# Antibody replacements against a bacterial MPN domain-containing protein

Target sequence (residues unprefixed): MTPVFIPEVFKPAILANASSVILVHNHPSGDTNPSETDILITKRLRDAGEILGIEVVDHVIIGKGGHTSLKTIGLLGEK

Starting antibody Fv (H: heavy, L: light, each numbered sequentially): VH: EVQLVESGGGLVQPGGSLRLSCAASEFSFSSYAMSWVRQAPGKGLEWVSVILGNDQTYYADSVKGRFTISRDNSKNTLYLQMNSLRAEDTGVYYCARSGWSGLKYWGQGTLVTVSS VL: DIQMTQSPSSLSASVGDRVTITCQASQDISKYLNWYQQKPGKAPKLLIFDATKLHTGVPSRFSASGSGTDFTFTISSLQPEDIATYYCHQNWLFPETFGQGTRLEIK

This is the structural model for those sequences.
Amino acid sequence: MTPVFIPEVFKPAILANASSVILVHNHPSGDTNPSETDILITKRLRDAGEILGIEVVDHVIIGKGGHTSLKTIGLLGEK
Amino acid sequence: EVQLVESGGGLVQPGGSLRLSCAASEFSFSSYAMSWVRQAPGKGLEWVSVILGNDQTYYADSVKGRFTISRDNSKNTLYLQMNSLRAEDTGVYYCARSGWSGLKYWGQGTLVTVSS
Amino acid sequence: DIQMTQSPSSLSASVGDRVTITCQASQDISKYLNWYQQKPGKAPKLLIFDATKLHTGVPSRFSASGSGTDFTFTISSLQPEDIATYYCHQNWLFPETFGQGTRLEIK
């Protein structure tokens, strides 16, 4: 699993006093489908955001000609 | 109210094939992940497969290469194509709406019996 | 694959008793642990998700706790309608997995 430095992800939201974030990530290959690693890191970032009081609302993967939202494909969107 | 209705179960010989269907009402499949879960007679629950809103799929090792999950969004129907069936595939097959908040809605199940 | 081990496999208790069921994951699954109730002849029903959160309409006598690898499900005061088999389930990684189940009976 590729490590992500969690403070760098949340720093802009903290400095702007934001209560929520949308994560955005591009695949240089152009494929918009989330990898298993993308799914897992989103879960870890949600856990960190819950502690910080900053909700991770979605994760969007951008590729050539499109995007995929983890919320829209049924992972994040259920309450 | 959300309803899921499975169909297509029946008796089949080992090595045979069967296709299960799950019809959904009150929601559109295109925005949800859908799973199949099975239960052998007198046994526990076993997760079988999931299809995401973008058609990515994942399978339990016990069925990988033999089962194919799919859906037809225009008919709001989920499918499970089961090939090379074995006696140990016998059980009740449930479809469920899935996601990171668990398996919230379940159908009533359809029985598959694999026997000589 | 992540293995889920429930304890006990079966248990008998009296109405009004506090009932506790445990579930252990073979690796850290954070809070991606759910609990289901299955009554004889019926489909499973979600009770608890995200390790601790009650699903809509679930009575408050049901509760759960834990994170990481060790999880606990509790019925604070057992009722006759709680006769069922209970399952834990991890949705941290694919393939998703269930515990083997705990049969609960009223003595």

All structures and binding effects described here are computed predictions, and none has been measured.

## H:glycine 53 to leucine and H:serine 98 to isoleucine

What do larger, nonpolar side chains do in CDR-H2 and CDR-H3?

Result: They are expected to reduce affinity greatly, so the starting design remains the parent. H:Gly53 forms a backbone hydrogen bond with target Ile73, while H:Ser98 lightly touches Gly74 and Glu78. The mutant cannot be placed reliably on the target, so crowding is only a possible explanation.

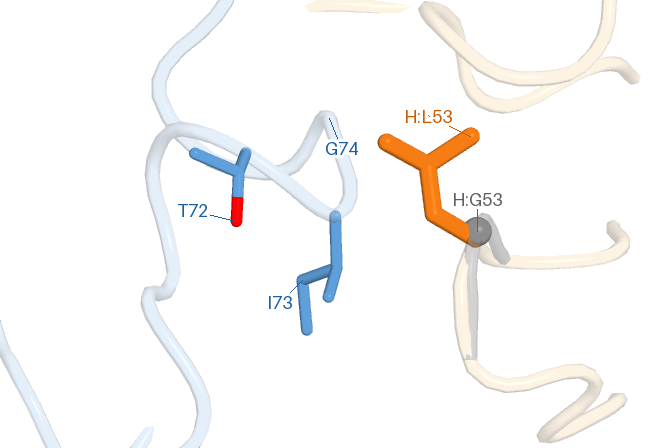
H:glycine 53 to leucine, with the old residue gray, the new orange, and target Thr72, Ile73 and Gly74 blue. The close-ups each come from a single predicted structure, whose polar contacts are dashed; some don't hold up in repeat predictions, and the text doesn't count them.

## H:tyrosine 32 to phenylalanine and H:tryptophan 100 to threonine

What follows when CDR-H1 loses a hydroxyl and CDR-H3 an indole?

Result: Predicted affinity hardly changes, and the parent stays. H:Trp100 lies against target Ile39, Thr42, Lys43, Arg46, Leu70, Leu75 and Leu76. Threonine retains the Leu76 contact and hydrogen-bonds to the Gly77 backbone, while H:Phe32 remains peripheral. New bonds from L:Lys31 and L:Tyr32 to Asp47 may compensate.

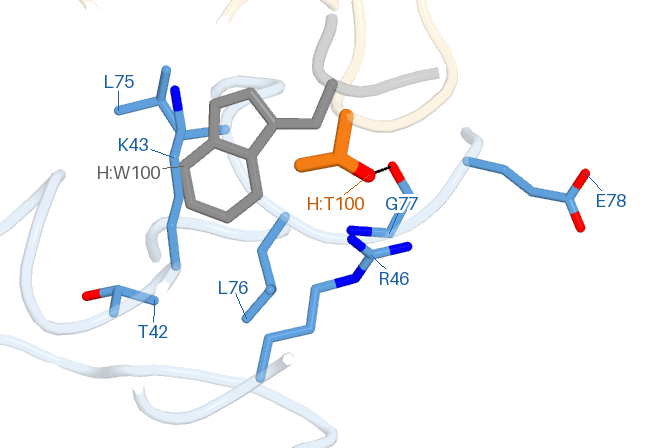
H:tryptophan 100 to threonine, with target Leu75, Leu76 and Gly77.

## H:tryptophan 100 to leucine

How does an aliphatic side chain compare at this CDR-H3 position?

Result: Affinity is expected to be similar, and the replacement is not kept. Leucine preserves packing with target Lys43, Arg46, Leu75 and Leu76 but loses the backbone bond to Leu75. Elsewhere, L:Tyr32 gains a bond to Asp47, while L:Asp50 approaches the like-charged Glu50.

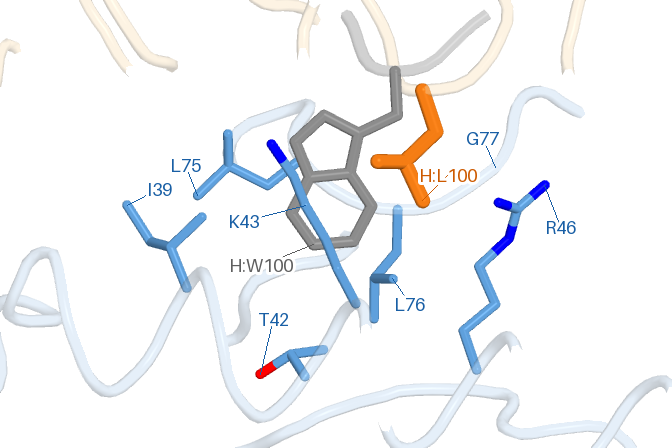
H:tryptophan 100 to leucine, with target Lys43, Arg46, Leu75 and Leu76.

## H:tyrosine 58 to phenylalanine

Does this CDR-H2 hydroxyl matter?

Result: Removing it leaves predicted affinity about level, so tyrosine stays. Both rings rest against target Glu36, suggesting that the hydroxyl adds little. A salt bridge appears between H:Lys104 and Glu78 without evident net benefit.

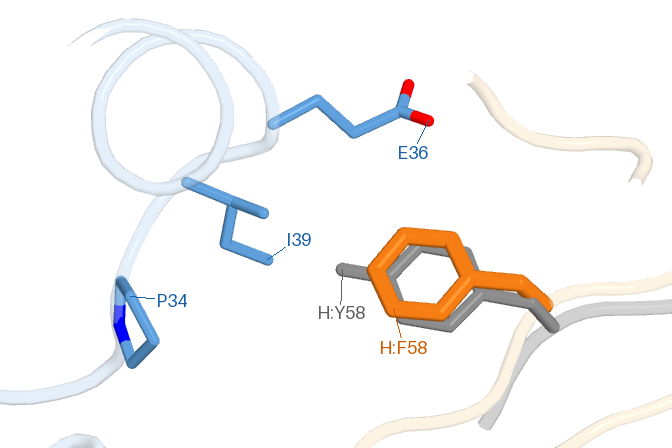
H:tyrosine 58 to phenylalanine, with target Pro34, Glu36 and Ile39.

## H:tryptophan 100 to alanine

What if this CDR-H3 side chain shrinks to a methyl group?

Result: Little change in affinity is expected, and the parent is retained. Alanine only grazes target Arg46, Gly74, Leu75 and Gly77, while L:Tyr32 engages Asp47. The contacts do not fully explain why losing so much packing is tolerated.

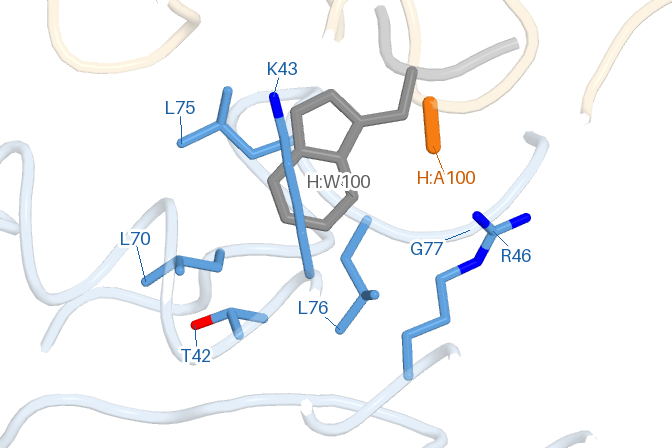
H:tryptophan 100 to alanine, with target Arg46, Leu75 and Gly77.

## H:serine 30 to valine and H:glutamine 56 to tyrosine

How do a branched CDR-H1 residue and an aromatic CDR-H2 residue fare together?

Result: The pair is expected to reduce affinity and is dropped. H:Val30, like serine, just brushes target Thr72. H:Tyr56 still meets Asn33 but loses glutamine's packing and hydrogen bond with Pro34. That loss may matter, although neither replacement is tested alone.

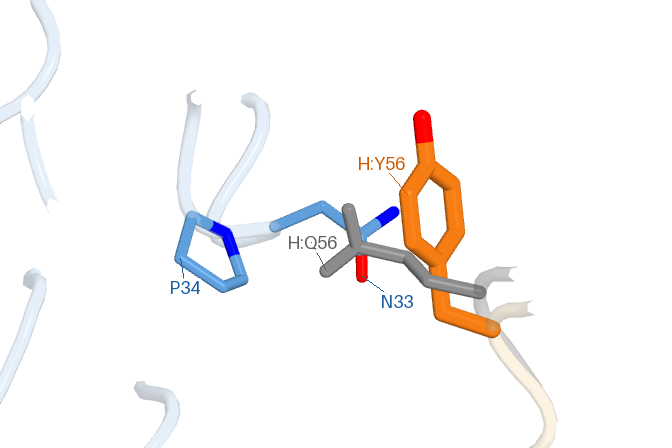
H:glutamine 56 to tyrosine, with target Asn33 and Pro34.

## H:leucine 52 to phenylalanine

What does an aromatic ring do at this CDR-H2 position?

Result: It is expected to enhance affinity, and this mutant becomes the parent. Phenylalanine keeps leucine's contacts with target Ile73 and Leu75 and also reaches helical Ile39, probably covering this hydrophobic patch more fully. H:Ser31 gains a backbone bond with Gly74, while H:Trp100 loses contact with Leu70.

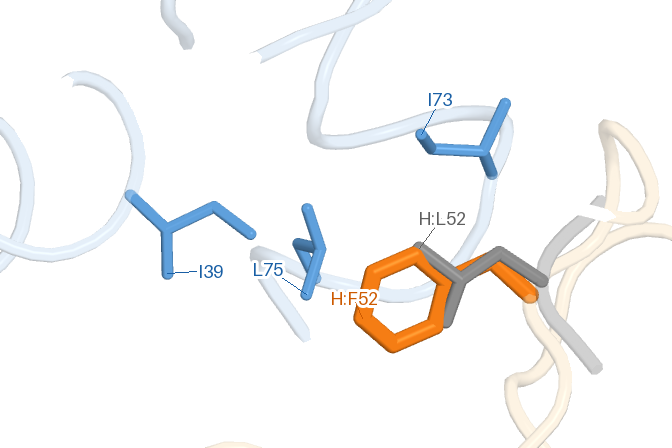
H:leucine 52 to phenylalanine, with target Ile39, Ile73 and Leu75.

## H:glycine 53 to tyrosine and L:leucine 93 to asparagine

What happens with a ring in CDR-H2 and an amide in CDR-L3?

Result: A large reduction in affinity is expected, and both are discarded. In the parent, H:Gly53 bonds to the target's Ile73 backbone and L:Leu93 meets Leu40. No dependable model of the mutant complex emerges. Both mutants lacking this glycine fare badly, hinting that its size or flexibility matters, though each carries a second replacement.

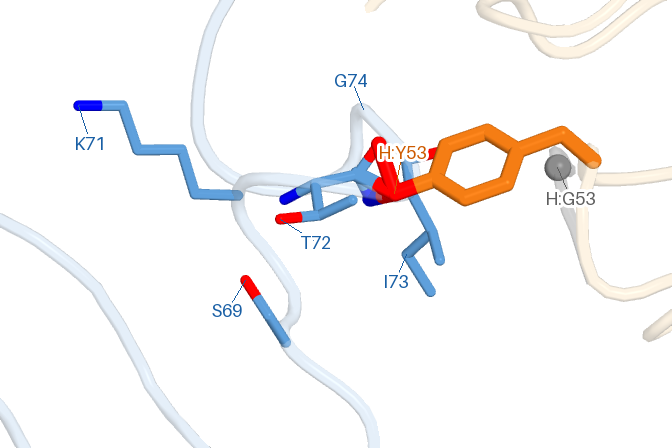
H:glycine 53 to tyrosine, with target Thr72, Ile73 and Gly74.

## H:serine 30 to arginine and H:tryptophan 100 to leucine

How does a CDR-H1 charge combine with a smaller CDR-H3 residue?

Result: The mutant is predicted to bind about as well as the parent, which stays. H:Arg30 makes only the same glancing contact with target Thr72. H:Leu100 loses Thr42 and the hydrogen bond to Leu75 but still packs against Lys43, Arg46, Leu75 and Leu76.

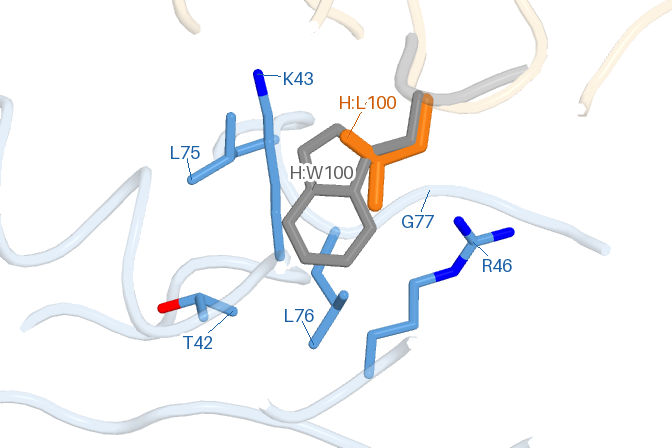
H:tryptophan 100 to leucine, with target Thr42, Lys43, Arg46 and Leu75.

## H:alanine 33 to tyrosine and H:tryptophan 100 to glutamate

What comes of adding bulk to CDR-H1 and an acid to CDR-H3?

Result: Together they are expected to reduce affinity, so neither is kept. H:Tyr33 packs against target Gly74 and Leu75, which alanine does not, and H:Glu100 forms a salt bridge with Arg46. However, tryptophan's packing with Thr42, Lys43 and Leu75 disappears, as does the bond from H:Ser31 to Gly74. The new contacts may not repay these losses.

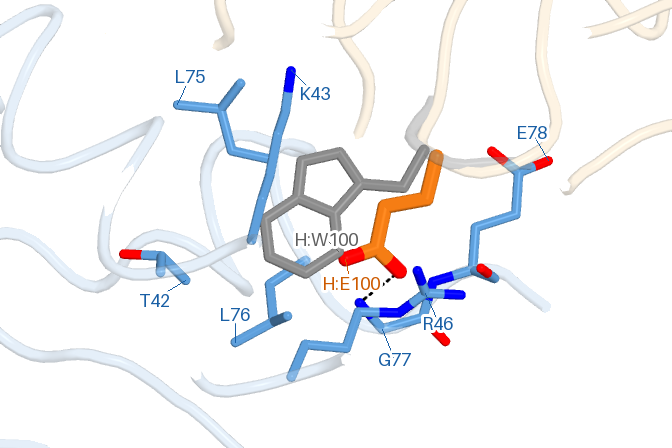
H:tryptophan 100 to glutamate, with target Arg46, Leu76 and Gly77.

## H:phenylalanine 52 to tryptophan and L:tyrosine 32 to tryptophan

What is the effect of larger rings in CDR-H2 and CDR-L1?

Result: Enhanced affinity is expected, and both replacements enter the parent. H:Trp52 adds target Pro34 to Ile39, Ile73 and Leu75. L:Trp32 gives up tyrosine's hydrogen bonds to Lys43 and Arg46, but lies against Lys43, Arg46 and Asp47 and still bonds to Asp47. H:Trp100 regains its backbone-to-backbone bond with Leu75. Broad indoles plausibly suit both the hydrophobic patch and the long helix side chains, but their contributions cannot be separated.

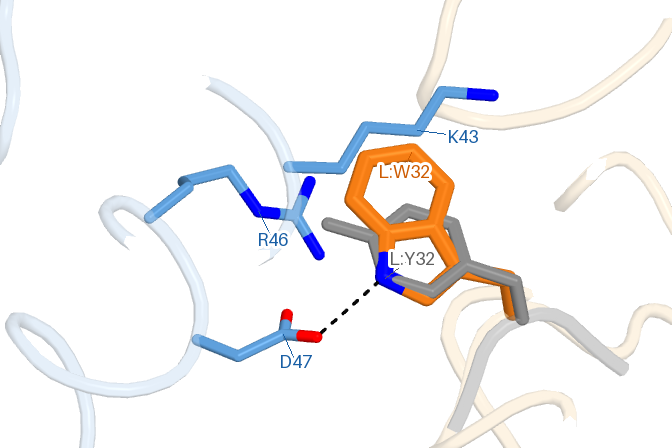
L:tyrosine 32 to tryptophan, with target Lys43, Arg46 and Asp47.

## H:alanine 33 to leucine and H:tryptophan 100 to leucine

How does this parent respond to leucines in CDR-H1 and CDR-H3?

Result: Predicted affinity falls, and the parent stands. H:Leu33 presses more closely on target Gly74 than alanine does. H:Leu100 keeps Leu75 and Leu76 but loses Ile39, Thr42, Lys43 and the backbone bond to Leu75. Losing hold of that helix may contribute.

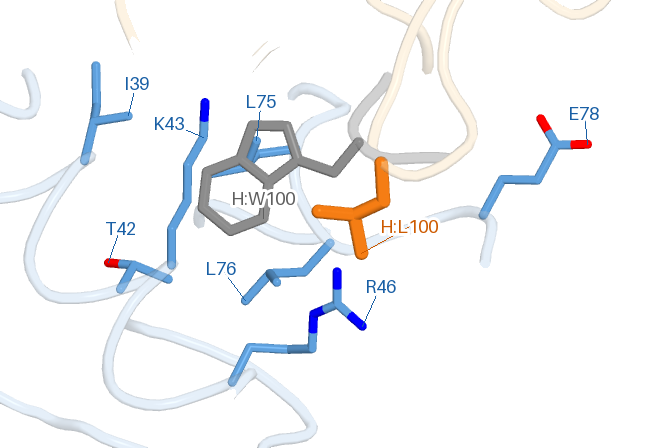
H:tryptophan 100 to leucine, with target Ile39, Thr42, Lys43 and Leu75.

## H:tryptophan 52 to tyrosine and L:lysine 31 to asparagine

What do a phenol in CDR-H2 and a neutral residue in CDR-L1 bring?

Result: This mutant is expected to have reduced affinity and is set aside. H:Tyr52 meets target Gly74 and Leu75, giving up Pro34, Ile39 and Ile73. H:Asn31 becomes no part of the design, since the amide is on the light chain: L:Asn31 loses lysine's salt bridge with Glu50. Either loss could be responsible.

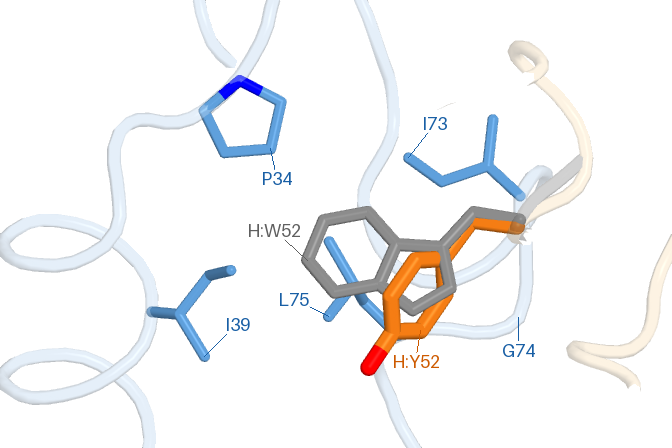
H:tryptophan 52 to tyrosine, with target Pro34, Ile39, Ile73 and Leu75.

## H:tryptophan 100 to isoleucine

How does a beta-branched residue compare in CDR-H3?

Result: Isoleucine is expected to reduce affinity, so tryptophan stays. Of the old packing, only target Leu76 remains, and H:Ser101 loses its bond to the Glu78 backbone. Like charges also approach, L:Asp50 near Asp47 and L:Lys53 near Arg46, possibly adding repulsion.

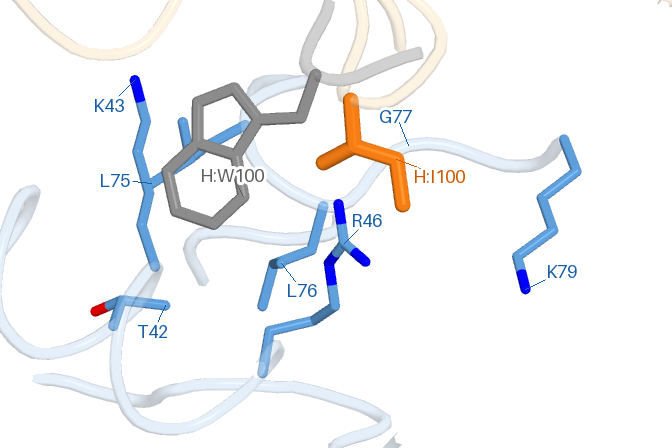
H:tryptophan 100 to isoleucine, with target Lys43, Arg46 and Leu76.

## H:tryptophan 100 to leucine, alongside H:Trp52 and L:Trp32

What does this replacement do alone in the present parent?

Result: Here it is expected to reduce affinity, and it is not kept. Leucine holds target Leu75 and Leu76 but loses Ile39, Thr42, Lys43 and the Leu75 backbone bond. The same replacement is neutral in earlier parents, so its effect appears to depend on the surrounding residues.

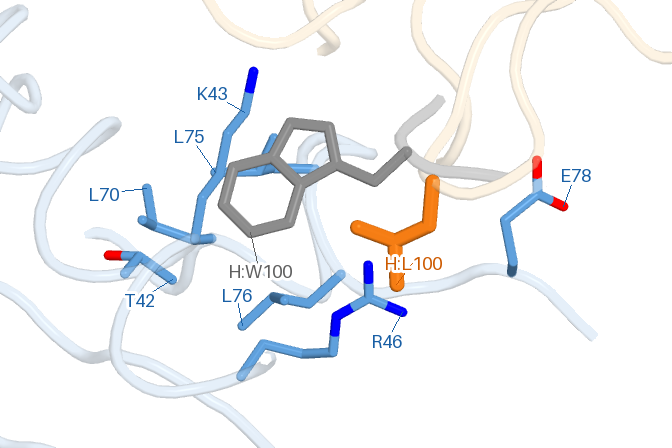
H:tryptophan 100 to leucine, with target Thr42, Lys43, Leu75 and Leu76.

## H:tryptophan 52 to isoleucine and H:glycine 99 to serine

What if a CDR-H2 side chain shrinks while CDR-H3 gains a hydroxyl?

Result: Reduced affinity is expected, leaving the parent unchanged. H:Ile52 keeps target Ile73 and Leu75 but misses Pro34 and Ile39, and neighbouring H:Gly53 and H:Asn54 lose their hydrogen bonds. H:Ser99 makes only faint contacts. A loosened CDR-H2 is a plausible cause, though serine may contribute.

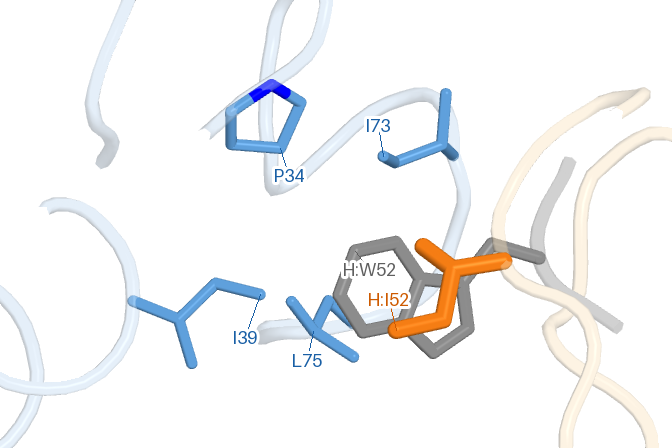
H:tryptophan 52 to isoleucine, with target Pro34, Ile39, Ile73 and Leu75.

## The final design

The best design carries H:leucine 52 to tryptophan and L:tyrosine 32 to tryptophan. It is expected to have greatly enhanced affinity over the start, and its interface is modelled with moderate confidence.

Final sequence: VH: EVQLVESGGGLVQPGGSLRLSCAASEFSFSSYAMSWVRQAPGKGLEWVSVIWGNDQTYYADSVKGRFTISRDNSKNTLYLQMNSLRAEDTGVYYCARSGWSGLKYWGQGTLVTVSS VL: DIQMTQSPSSLSASVGDRVTITCQASQDISKWLNWYQQKPGKAPKLLIFDATKLHTGVPSRFSASGSGTDFTFTISSLQPEDIATYYCHQNWLFPETFGQGTRLEIK

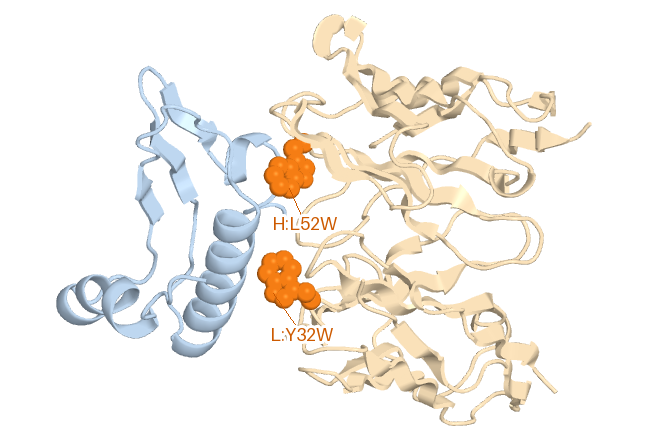
The final complex, with the target pale blue, the binder pale orange, and H:Trp52 and L:Trp32 as orange spheres.

## What this target wants from a binder

The predictions favor a large aromatic side chain at H:52, covering target Pro34, Ile39, Ile73 and Leu75. Tryptophan fares best there when paired with L:Trp32 against Lys43, Arg46 and Asp47. With those two present, H:Trp100 is preferred over leucine or isoleucine, although earlier parents tolerate smaller residues.

Polar contacts surround this core in the model: H:Gly53 with the Ile73 backbone, H:Gln56 with the Pro34 backbone, and positively charged L:Lys31 with Glu50. The predictions argue most strongly against bulk at H:53, and also against enlarging H:Ala33 or giving up H:Gln56 or L:Lys31, though these cautions all rest on paired replacements.